# Designing a minibinder for the ATP synthase epsilon chain

The target is the ATP synthase epsilon chain from Alkaliphilus.

Target sequence: MASKFHLQVIAPDKILLDEEVEKVIVRSTSGDIAILHDHIPMVAPLSIGQMTIINDGNKREAAVASGFVHIDLEKTVIMADAAEWPEEIDVDRAKQAKARAEDRLKNNYEKMDRIRAEIALHKALNRINVVEKKK

Starting binder: MLSEETRRRMERIGEEIVRAFLENNDDYDVNIVRLGDEVAVFAGPADPWDDETPIRIFIQLEVRDGKIHASVFIYNPILGTYYSGELDFEEEER

This is the structural model for those sequences.
Amino acid sequence: MASKFHLQVIAPDKILLDEEVEKVIVRSTSGDIAILHDHIPMVAPLSIGQMTIINDGNKREAAVASGFVHIDLEKTVIMADAAEWPEEIDVDRAKQAKARAEDRLKNNYEKMDRIRAEIALHKALNRINVVEKKK
Amino acid sequence: MLSEETRRRMERIGEEIVRAFLENNDDYDVNIVRLGDEVAVFAGPADPWDDETPIRIFIQLEVRDGKIHASVFIYNPILGTYYSGELDFEEEER
């Protein structure tokens, strides 16, 4: 019953999704953006976060690294550094990345190095959270 | 119908745009994804989940109104800054 629009989600290594969907929710640098068939055209940067796709009454979630969304009248394109469905995430590697980032924060007093470590921590936590939500 | 020659030209244009912005930066990979009659070009970290390379470039290329149209997005997540812009190139074939 709900209207659909064409959504493409593309990463350097794969096309994560190329379908007609009812709704996609992504985290922008300014907060979450909900996109439906009638969204006005826009471009926005995407921050590390969860992407939620609603289609045919079903909800799917993926982990997304930094990227861009380009909303156009004909389709919406999300281009991301990386994007993973929960079943694709190696949670043990994500936990190791978390530990490395936490250690960097503990032992580093340089401002830019702390910012980089915080970004790495956020990426790892995002992947872990996406996996744990599916449980 | 997009010719293979036009598709390869779009790919070259995308790579040239990346080089113009990243010229001598060493810590990025360029990846090209073909999507129907469009080309997507990515420049960014080799391991995006474990790498903090400061610049990302995302380019969409398509044929629009007889020209090659490029939508360019550049993002620095460390500085929190970004640029988006449009470029057109002549679609010339022999």
């Amino acid at each position: 019953m709900a209207s659909k629009f064409h959504l493409q989600v593309i990463a350097p290594d794969k096309i994560l999704l190329d379908e007609e969907v009812e709704k996609v929710i992504v985290r922008s640098t300014s907060g979450d953006i909900a996109i439906l068939h009638d969204h006005i055209p826009m471009v926005a940067p995407l921050s590390i976060g969860q992407m939620t796709i609603i289609n045919d009454g079903n909800k799917r979630e993926a982990a997304v690294a930094s990227g861009f969304v380009h909303i156009d009248l004909e389709k919406t394109v999300i281009m991301a550094d990386a994007a993973e469905w929960p079943e694709e995430i190696d949670v043990d590697r994500a936990k190791q990345a978390k530990a490395r980032a936490e250690d960097r924060l503990k032992n580093n007093y340089e401002k830019m190095d702390r910012i980089r470590a915080e970004i790495a921590l956020h990426k790892a936590l995002n992947r872990i959270n996406v996996v744990e939500k599916k449980k | 119908m997009l010719s293979e020659e036009t598709r390869r030209r779009m790919e070259r244009i995308g790579e040239e745009i990346v080089r113009a912005f990243l010229e001598n930066n060493d810590d990025y990979d360029v990846n090209i994804v073909r999507l129907g009659d469009e080309v997507a070009v990515f420049a960014g970290p080799a391991d995006p989940w474990d790498d903090e390379t400061p610049i990302r470039i995302f380019i969409q290329l398509e044929v629009r109104d007889g020209k090659i149209h490029a939508s360019v997005f550049i993002y620095n997540p460390i500085l929190g800054t970004y640029y988006s812009g449009e470029l057109d190139f002549e679609e010339e074939e022999r």

All structures and binding outcomes here are computed predictions; none comes from an experiment.

## Design 1

What does Phe42→Met do to the starting binder, our first incumbent, whose strand 2 ring rests on target Ile10, Ala11, Pro12 and Met79?

Predicted binding is much weaker. Methionine keeps three partners but loses Met79, suggesting that a flexible chain covers this hydrophobic patch less well than a ring.

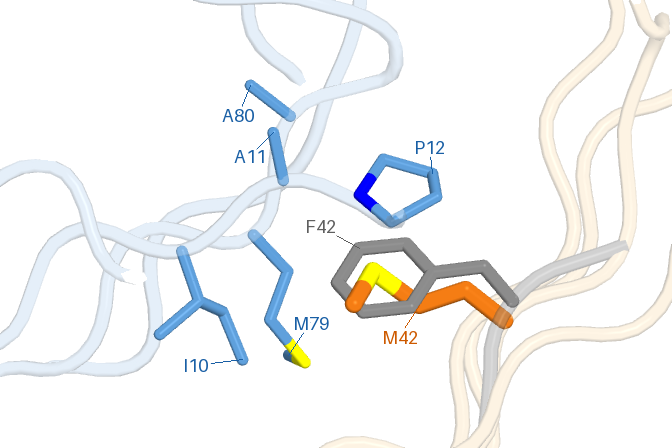
Phe42→Met beside target Ile10, Ala11, Pro12 and Met79, with the old side chain gray, the new one orange and the target blue. Throughout, dashed lines are the polar contacts of just the one model drawn; the description keeps to bonds found in a majority of the models.

## Design 2

How do Val33→Phe, Pro45→Tyr, Pro48→Gln and Glu52→Asn fare together? Val33 touches target Ile10, Pro12 and Ile15. In the binder's loop, Pro45 grazes target Asp81, Pro48 meets Asp81, Ala82 and Lys123, and Glu52 meets Arg104 and Arg116.

Predicted affinity is far lower. Phe33 abandons both isoleucines and the three loop positions largely disengage. Any of these losses could contribute.

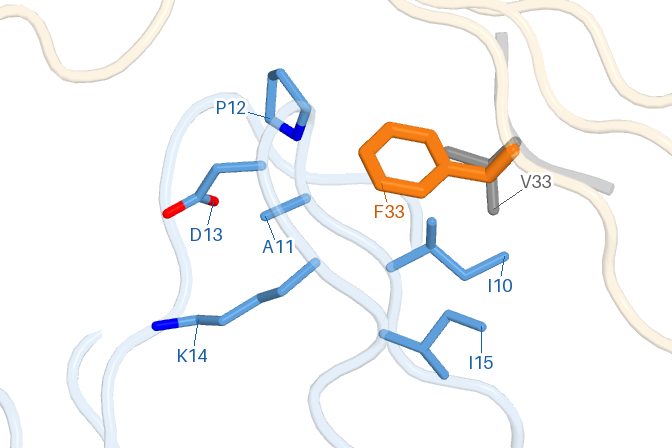
Val33→Phe beside target Ile10, Pro12, Asp13, Lys14 and Ile15.

## Design 3

What follows from Ala40→Met, Phe42→Tyr, Trp49→Phe and Ser71→Ile? Ala40 and Ser71 graze target Met79 and His70, respectively, and Phe42 covers the Ile10 patch. Loop residue Trp49 spans target Ala63–Ala65, Ala82 and Arg127 and hydrogen-bonds to Glu84.

Predicted binding is about the same. The binder shifts: Phe49 retains only Ala82, Met40 reaches Phe68 and His70, and Tyr42 hydrogen-bonds to Asp81. Gains may offset losses.

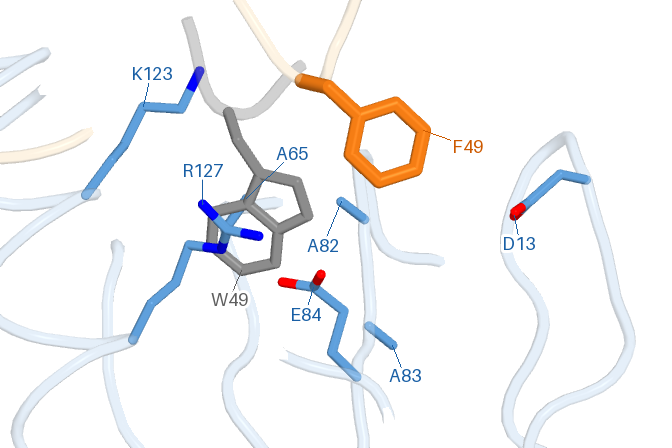
Trp49→Phe beside target Ala65, Ala82, Glu84 and Arg127.

## Design 4

What about Ala40→Leu, Pro48→Glu, Asp50→Asn and Arg56→Gln? Ala40 skims target Met79 and Pro48 sits against Asp81 and Ala82, while Asp50 and Arg56 form salt bridges with target Arg100 and Asp81, respectively.

The predicted effect is strongly negative. Leu40 reaches Val77 and Gln56 gains hydrogen bonds, but both salt bridges disappear and Glu48 approaches target Glu84. Poorer charge matching is a plausible cause.

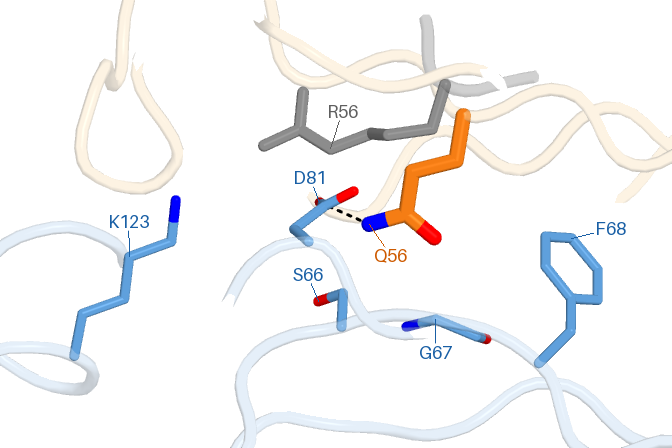
Arg56→Gln beside target Ser66, Gly67, Asp81 and Lys123.

## Design 5

How does the binder respond to Arg34→Leu, Phe42→Val, Glu52→Arg and Tyr82→Val? Arg34 brushes target Ile15, Phe42 covers the Ile10 patch, Glu52 pairs with Arg104, and Tyr82 lies against target Pro45 and Phe68.

The combination is expected to reduce affinity sharply. No reliable complex emerges, so blaming the lost rings or the reversed charge is conjecture.

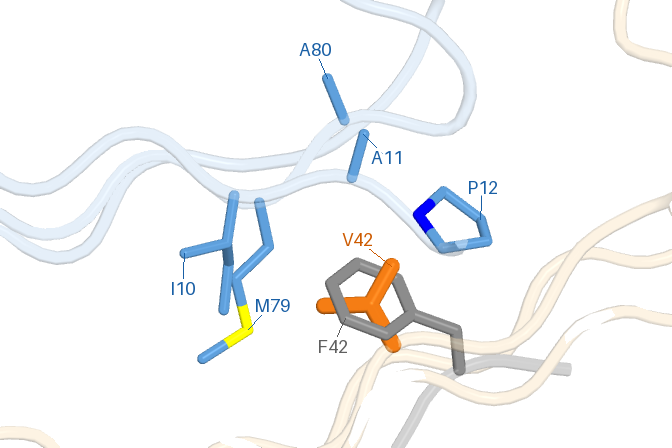
Phe42→Val beside target Ile10, Ala11, Pro12 and Met79.

## Design 6

What does Phe42→Val do alone, replacing the ring against target Ile10–Pro12 and Met79?

Predicted binding is far weaker, again without a dependable placement. Valine is hydrophobic but probably too short for this patch, and it could by itself account for design 5.

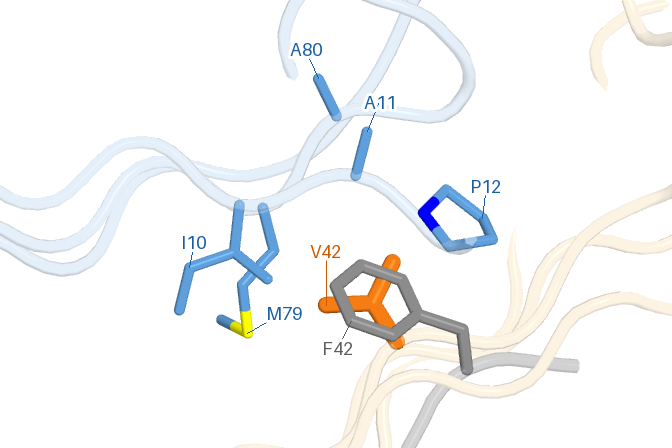
Phe42→Val near target Ile10–Pro12, Met79 and Ala80.

## Design 7

On strand 1, Leu35 contacts target Gln8, Ile10 and Ile15. What does Leu35→Trp change?

Predicted affinity is essentially unchanged. Tryptophan keeps all three partners and hydrogen-bonds to Gln8, but two contacts elsewhere disappear. The site seems to accept bulk without rewarding it.

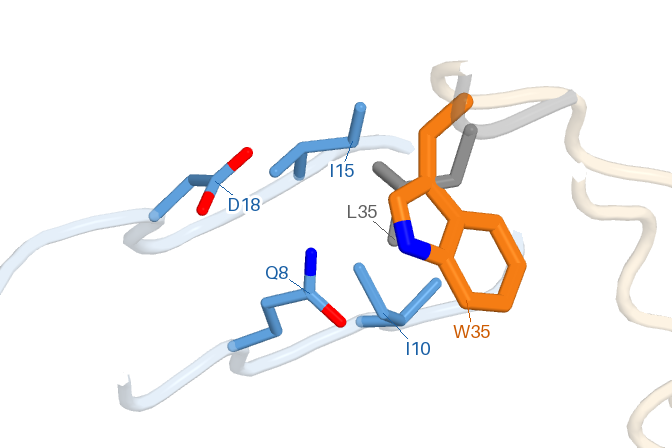
Leu35→Trp beside target Gln8, Ile10 and Ile15.

## Design 8

What is the effect of Phe42→Asp, facing target Ile10–Pro12 and Met79?

Predicted affinity is much lower, and the binder finds no convincing position. Aspartate removes the ring and would likely be costly to strip of water against a nonpolar surface.

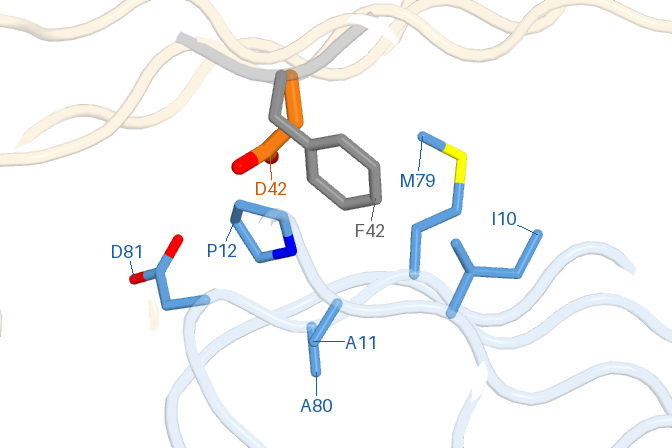
Phe42→Asp overlaid on the incumbent's pose, near target Ile10, Pro12 and Met79.

## Design 9

Loop residue Ile78 touches Met112 on a target helix. How does Ile78→Met compare?

Predicted binding is weaker. Methionine additionally reaches Ile115 and Arg116, while binder Gln60 loses target Val77 and Tyr75 loses Phe68. The longer chain may gain helix contact at the expense of strand packing.

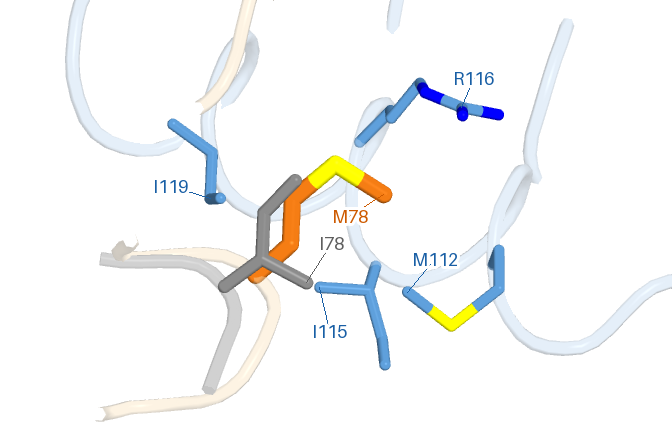
Ile78→Met beside target Met112, Ile115 and Arg116.

## Design 10

What comes of Asn31→Gln, Leu35→Tyr, Pro48→Tyr and Ile59→Arg? Asn31 meets target Pro12; Leu35 meets Gln8, Ile10 and Ile15; Pro48 meets Asp81, Ala82 and Lys123; and Ile59 skims Met79.

The predicted effect is heavily negative. Gln31 and Arg59 change little, and Tyr35 trades Ile15 for Val77. Tyr48 makes scant contact and binder Trp49 leaves target Ala63–Ala65, making the loop a suspect.

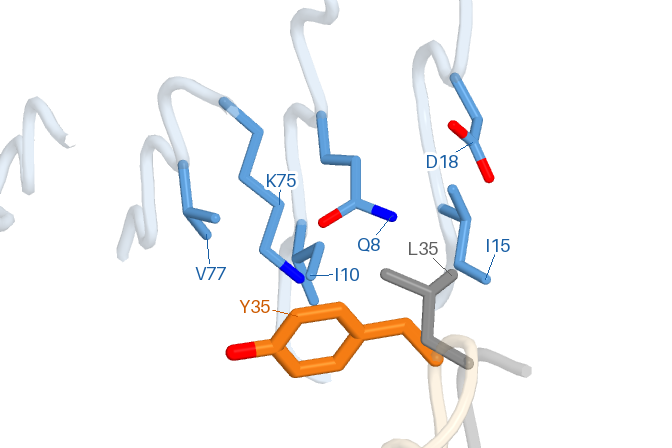
Leu35→Tyr beside target Gln8, Ile10, Ile15 and Val77.

## Design 11

What does Pro48→Tyr do alone? The proline nestles against target Asp81 and Ala82, its backbone hydrogen-bonded to Lys123.

This mutation is expected to reduce affinity greatly. Tyrosine makes no lasting contact, and binder Trp49 again leaves target Ala63–Ala65. Compact, rigid proline probably shapes the loop, consistent with the glutamine and glutamate designs.

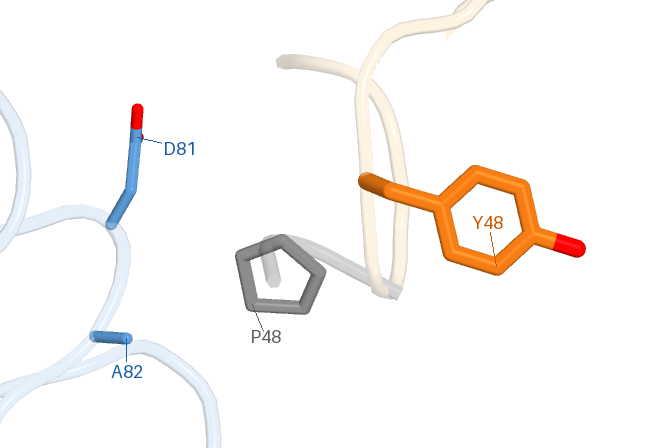
Pro48→Tyr beside target Asp81 and Ala82.

## Design 12

What happens with Leu35→Ala, where leucine touches target Gln8, Ile10 and Ile15?

Predicted binding is stronger, and this design becomes the incumbent. Alanine only grazes those residues, while binder Ala40 gains target Ile10 and other contacts rearrange. The strands may settle differently, but the contacts do not clearly explain the improvement.

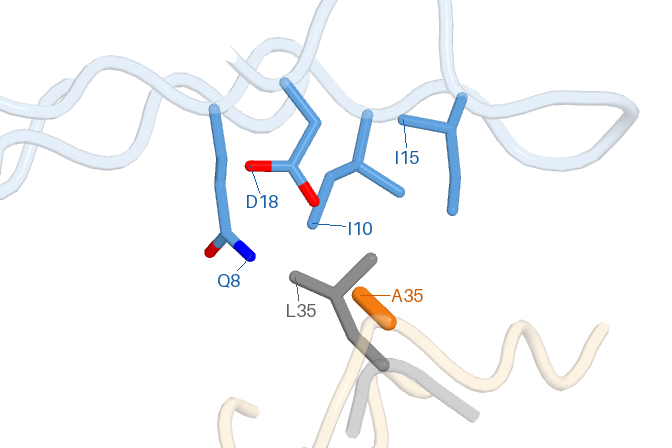
Leu35→Ala beside target Gln8, Ile10 and Ile15.

## Design 13

With Ala35 in place, how do Phe42→Tyr, Asp47→Lys, Phe58→Glu and Tyr82→Ile fare? Phe42 covers the Ile10 patch, Asp47 pairs with target Arg93, Phe58 contacts Gly67, Phe68, Met79 and Ala80, and Tyr82 touches target Pro45.

Predicted affinity is far lower, with no trustworthy arrangement. Lysine near Arg93 and glutamate on a hydrophobic surface are both plausible liabilities, though neither is isolated.

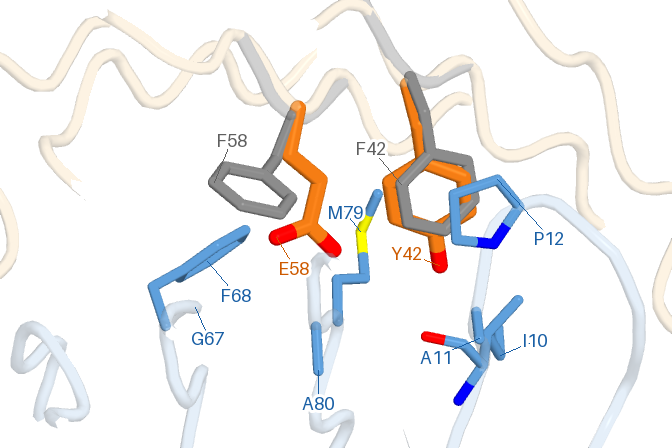
Phe42→Tyr and Phe58→Glu overlaid on the incumbent's pose, near target Ile10, Pro12, Phe68 and Met79.

## Design 14

Where does Phe42→Gln lead, at the ring's site on target Ile10–Pro12 and Met79?

Predicted binding is much weaker. Glutamine touches Pro12 and hydrogen-bonds to Ile10's backbone, which apparently cannot replace broad aromatic packing.

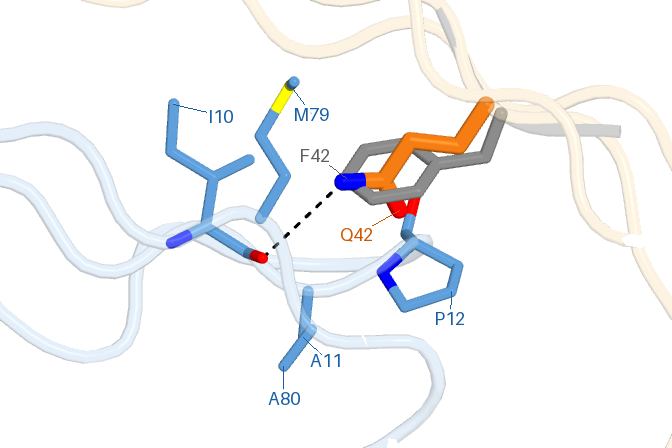
Phe42→Gln beside target Ile10, Ala11, Pro12 and Met79.

## Design 15

Loop residue Asp51 hydrogen-bonds through its backbone to target Lys123. What does Asp51→Glu do?

The predicted effect is neutral. The bond persists, probably because it does not depend on side-chain length.

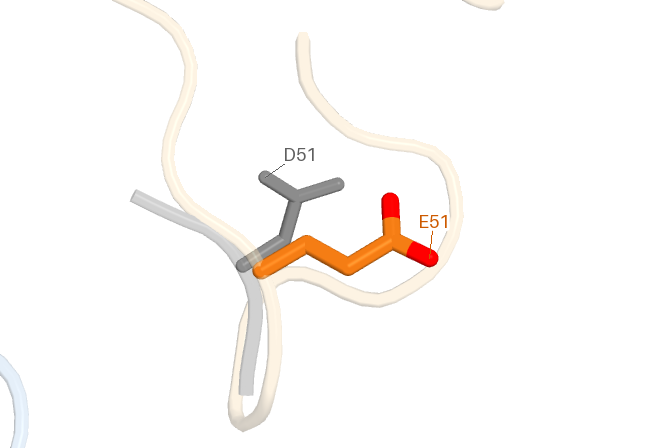
Asp51→Glu, with no target residue near enough to draw.

## Design 16

On strand 3, Phe58 lies against target Gly67, Phe68, Met79 and Ala80. How does Phe58→Tyr compare?

Predicted affinity holds steady. Tyrosine keeps most of the packing and hydrogen-bonds to Asp81, a bond that may merely replace one with water.

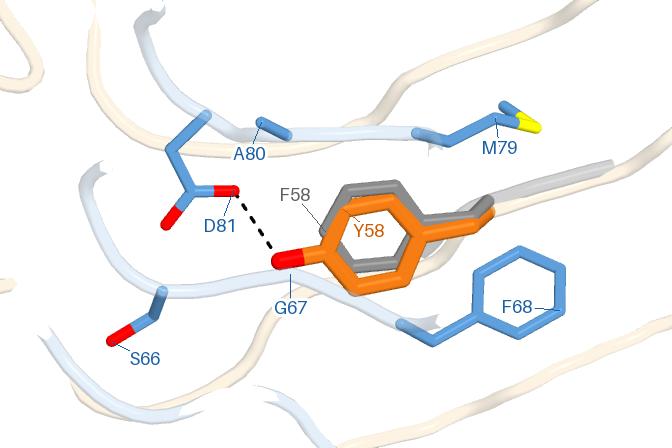
Phe58→Tyr beside target Gly67, Phe68, Met79 and Asp81.

## Design 17

What about Gln60→Leu, where the strand 3 glutamine hydrogen-bonds to target His70 and touches Val77?

Predicted binding stays similar. Leucine loses the bond but contacts Val77 and Met79, apparently an even exchange.

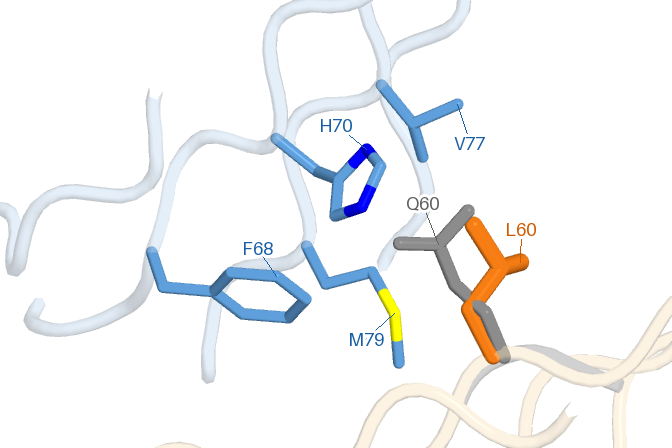
Gln60→Leu beside target His70, Val77 and Met79.

## Design 18

What results from Ala40→Val, Asp50→Glu, Glu52→Tyr and Ile78→Glu? In the incumbent, Ala40 touches target Ile10 and Met79, Asp50 pairs with Arg93 and Arg100, Glu52 meets Arg104 and Arg116, and Ile78 contacts Arg116 and Ile119.

The set is expected to enhance affinity and is kept. Val40 and Glu50 retain their partners, Glu50 adding Ala97. Tyr52 gives up the Arg104 salt bridge and lies against Arg116 and Ile119, while Glu78 touches Met112 and forms a salt bridge with Arg116. A better match to the basic helices may be responsible, but no single mutation can be credited.

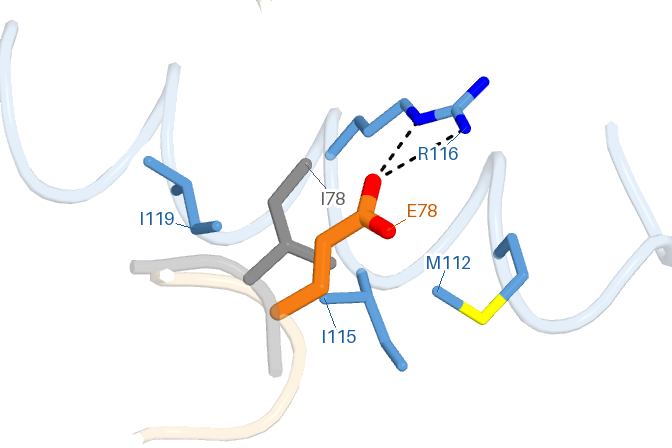
Ile78→Glu beside target Met112, Arg116 and Ile119.

## What the target wants

Design 18 is the best overall, combining its four mutations with Leu35→Ala.

Final binder: MLSEETRRRMERIGEEIVRAFLENNDDYDVNIVRAGDEVVVFAGPADPWEDYTPIRIFIQLEVRDGKIHASVFIYNPELGTYYSGELDFEEEER

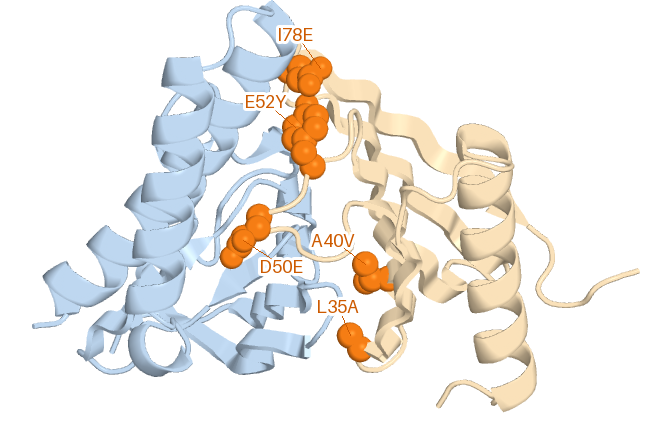
The final complex, with the target pale blue, the binder pale orange and the mutated side chains as orange spheres.

The predictions favor aromatic rings against the target's hydrophobic strands. Binder Phe42, on target Ile10–Pro12 and Met79, has the clearest support. Position 58 accepts phenylalanine or tyrosine, and Phe73, Tyr75 and Tyr82 also meet target Phe68, though their individual importance is untested. Alanine is preferred at binder position 35, while position 60 accepts glutamine or leucine.

In the loops, the predictions favor keeping Pro48, which appears to position Trp49. The best design also sets Asp47, Glu50 and Glu78 against target arginines, Tyr52 against target Ile119, and Arg56 against target Asp81, though support for these comes only from combined mutations.

They argue against nonaromatic residues at binder position 42, replacing Pro48, and methionine at 78. Extra contacts or hydrogen bonds alone do not reliably raise predicted affinity.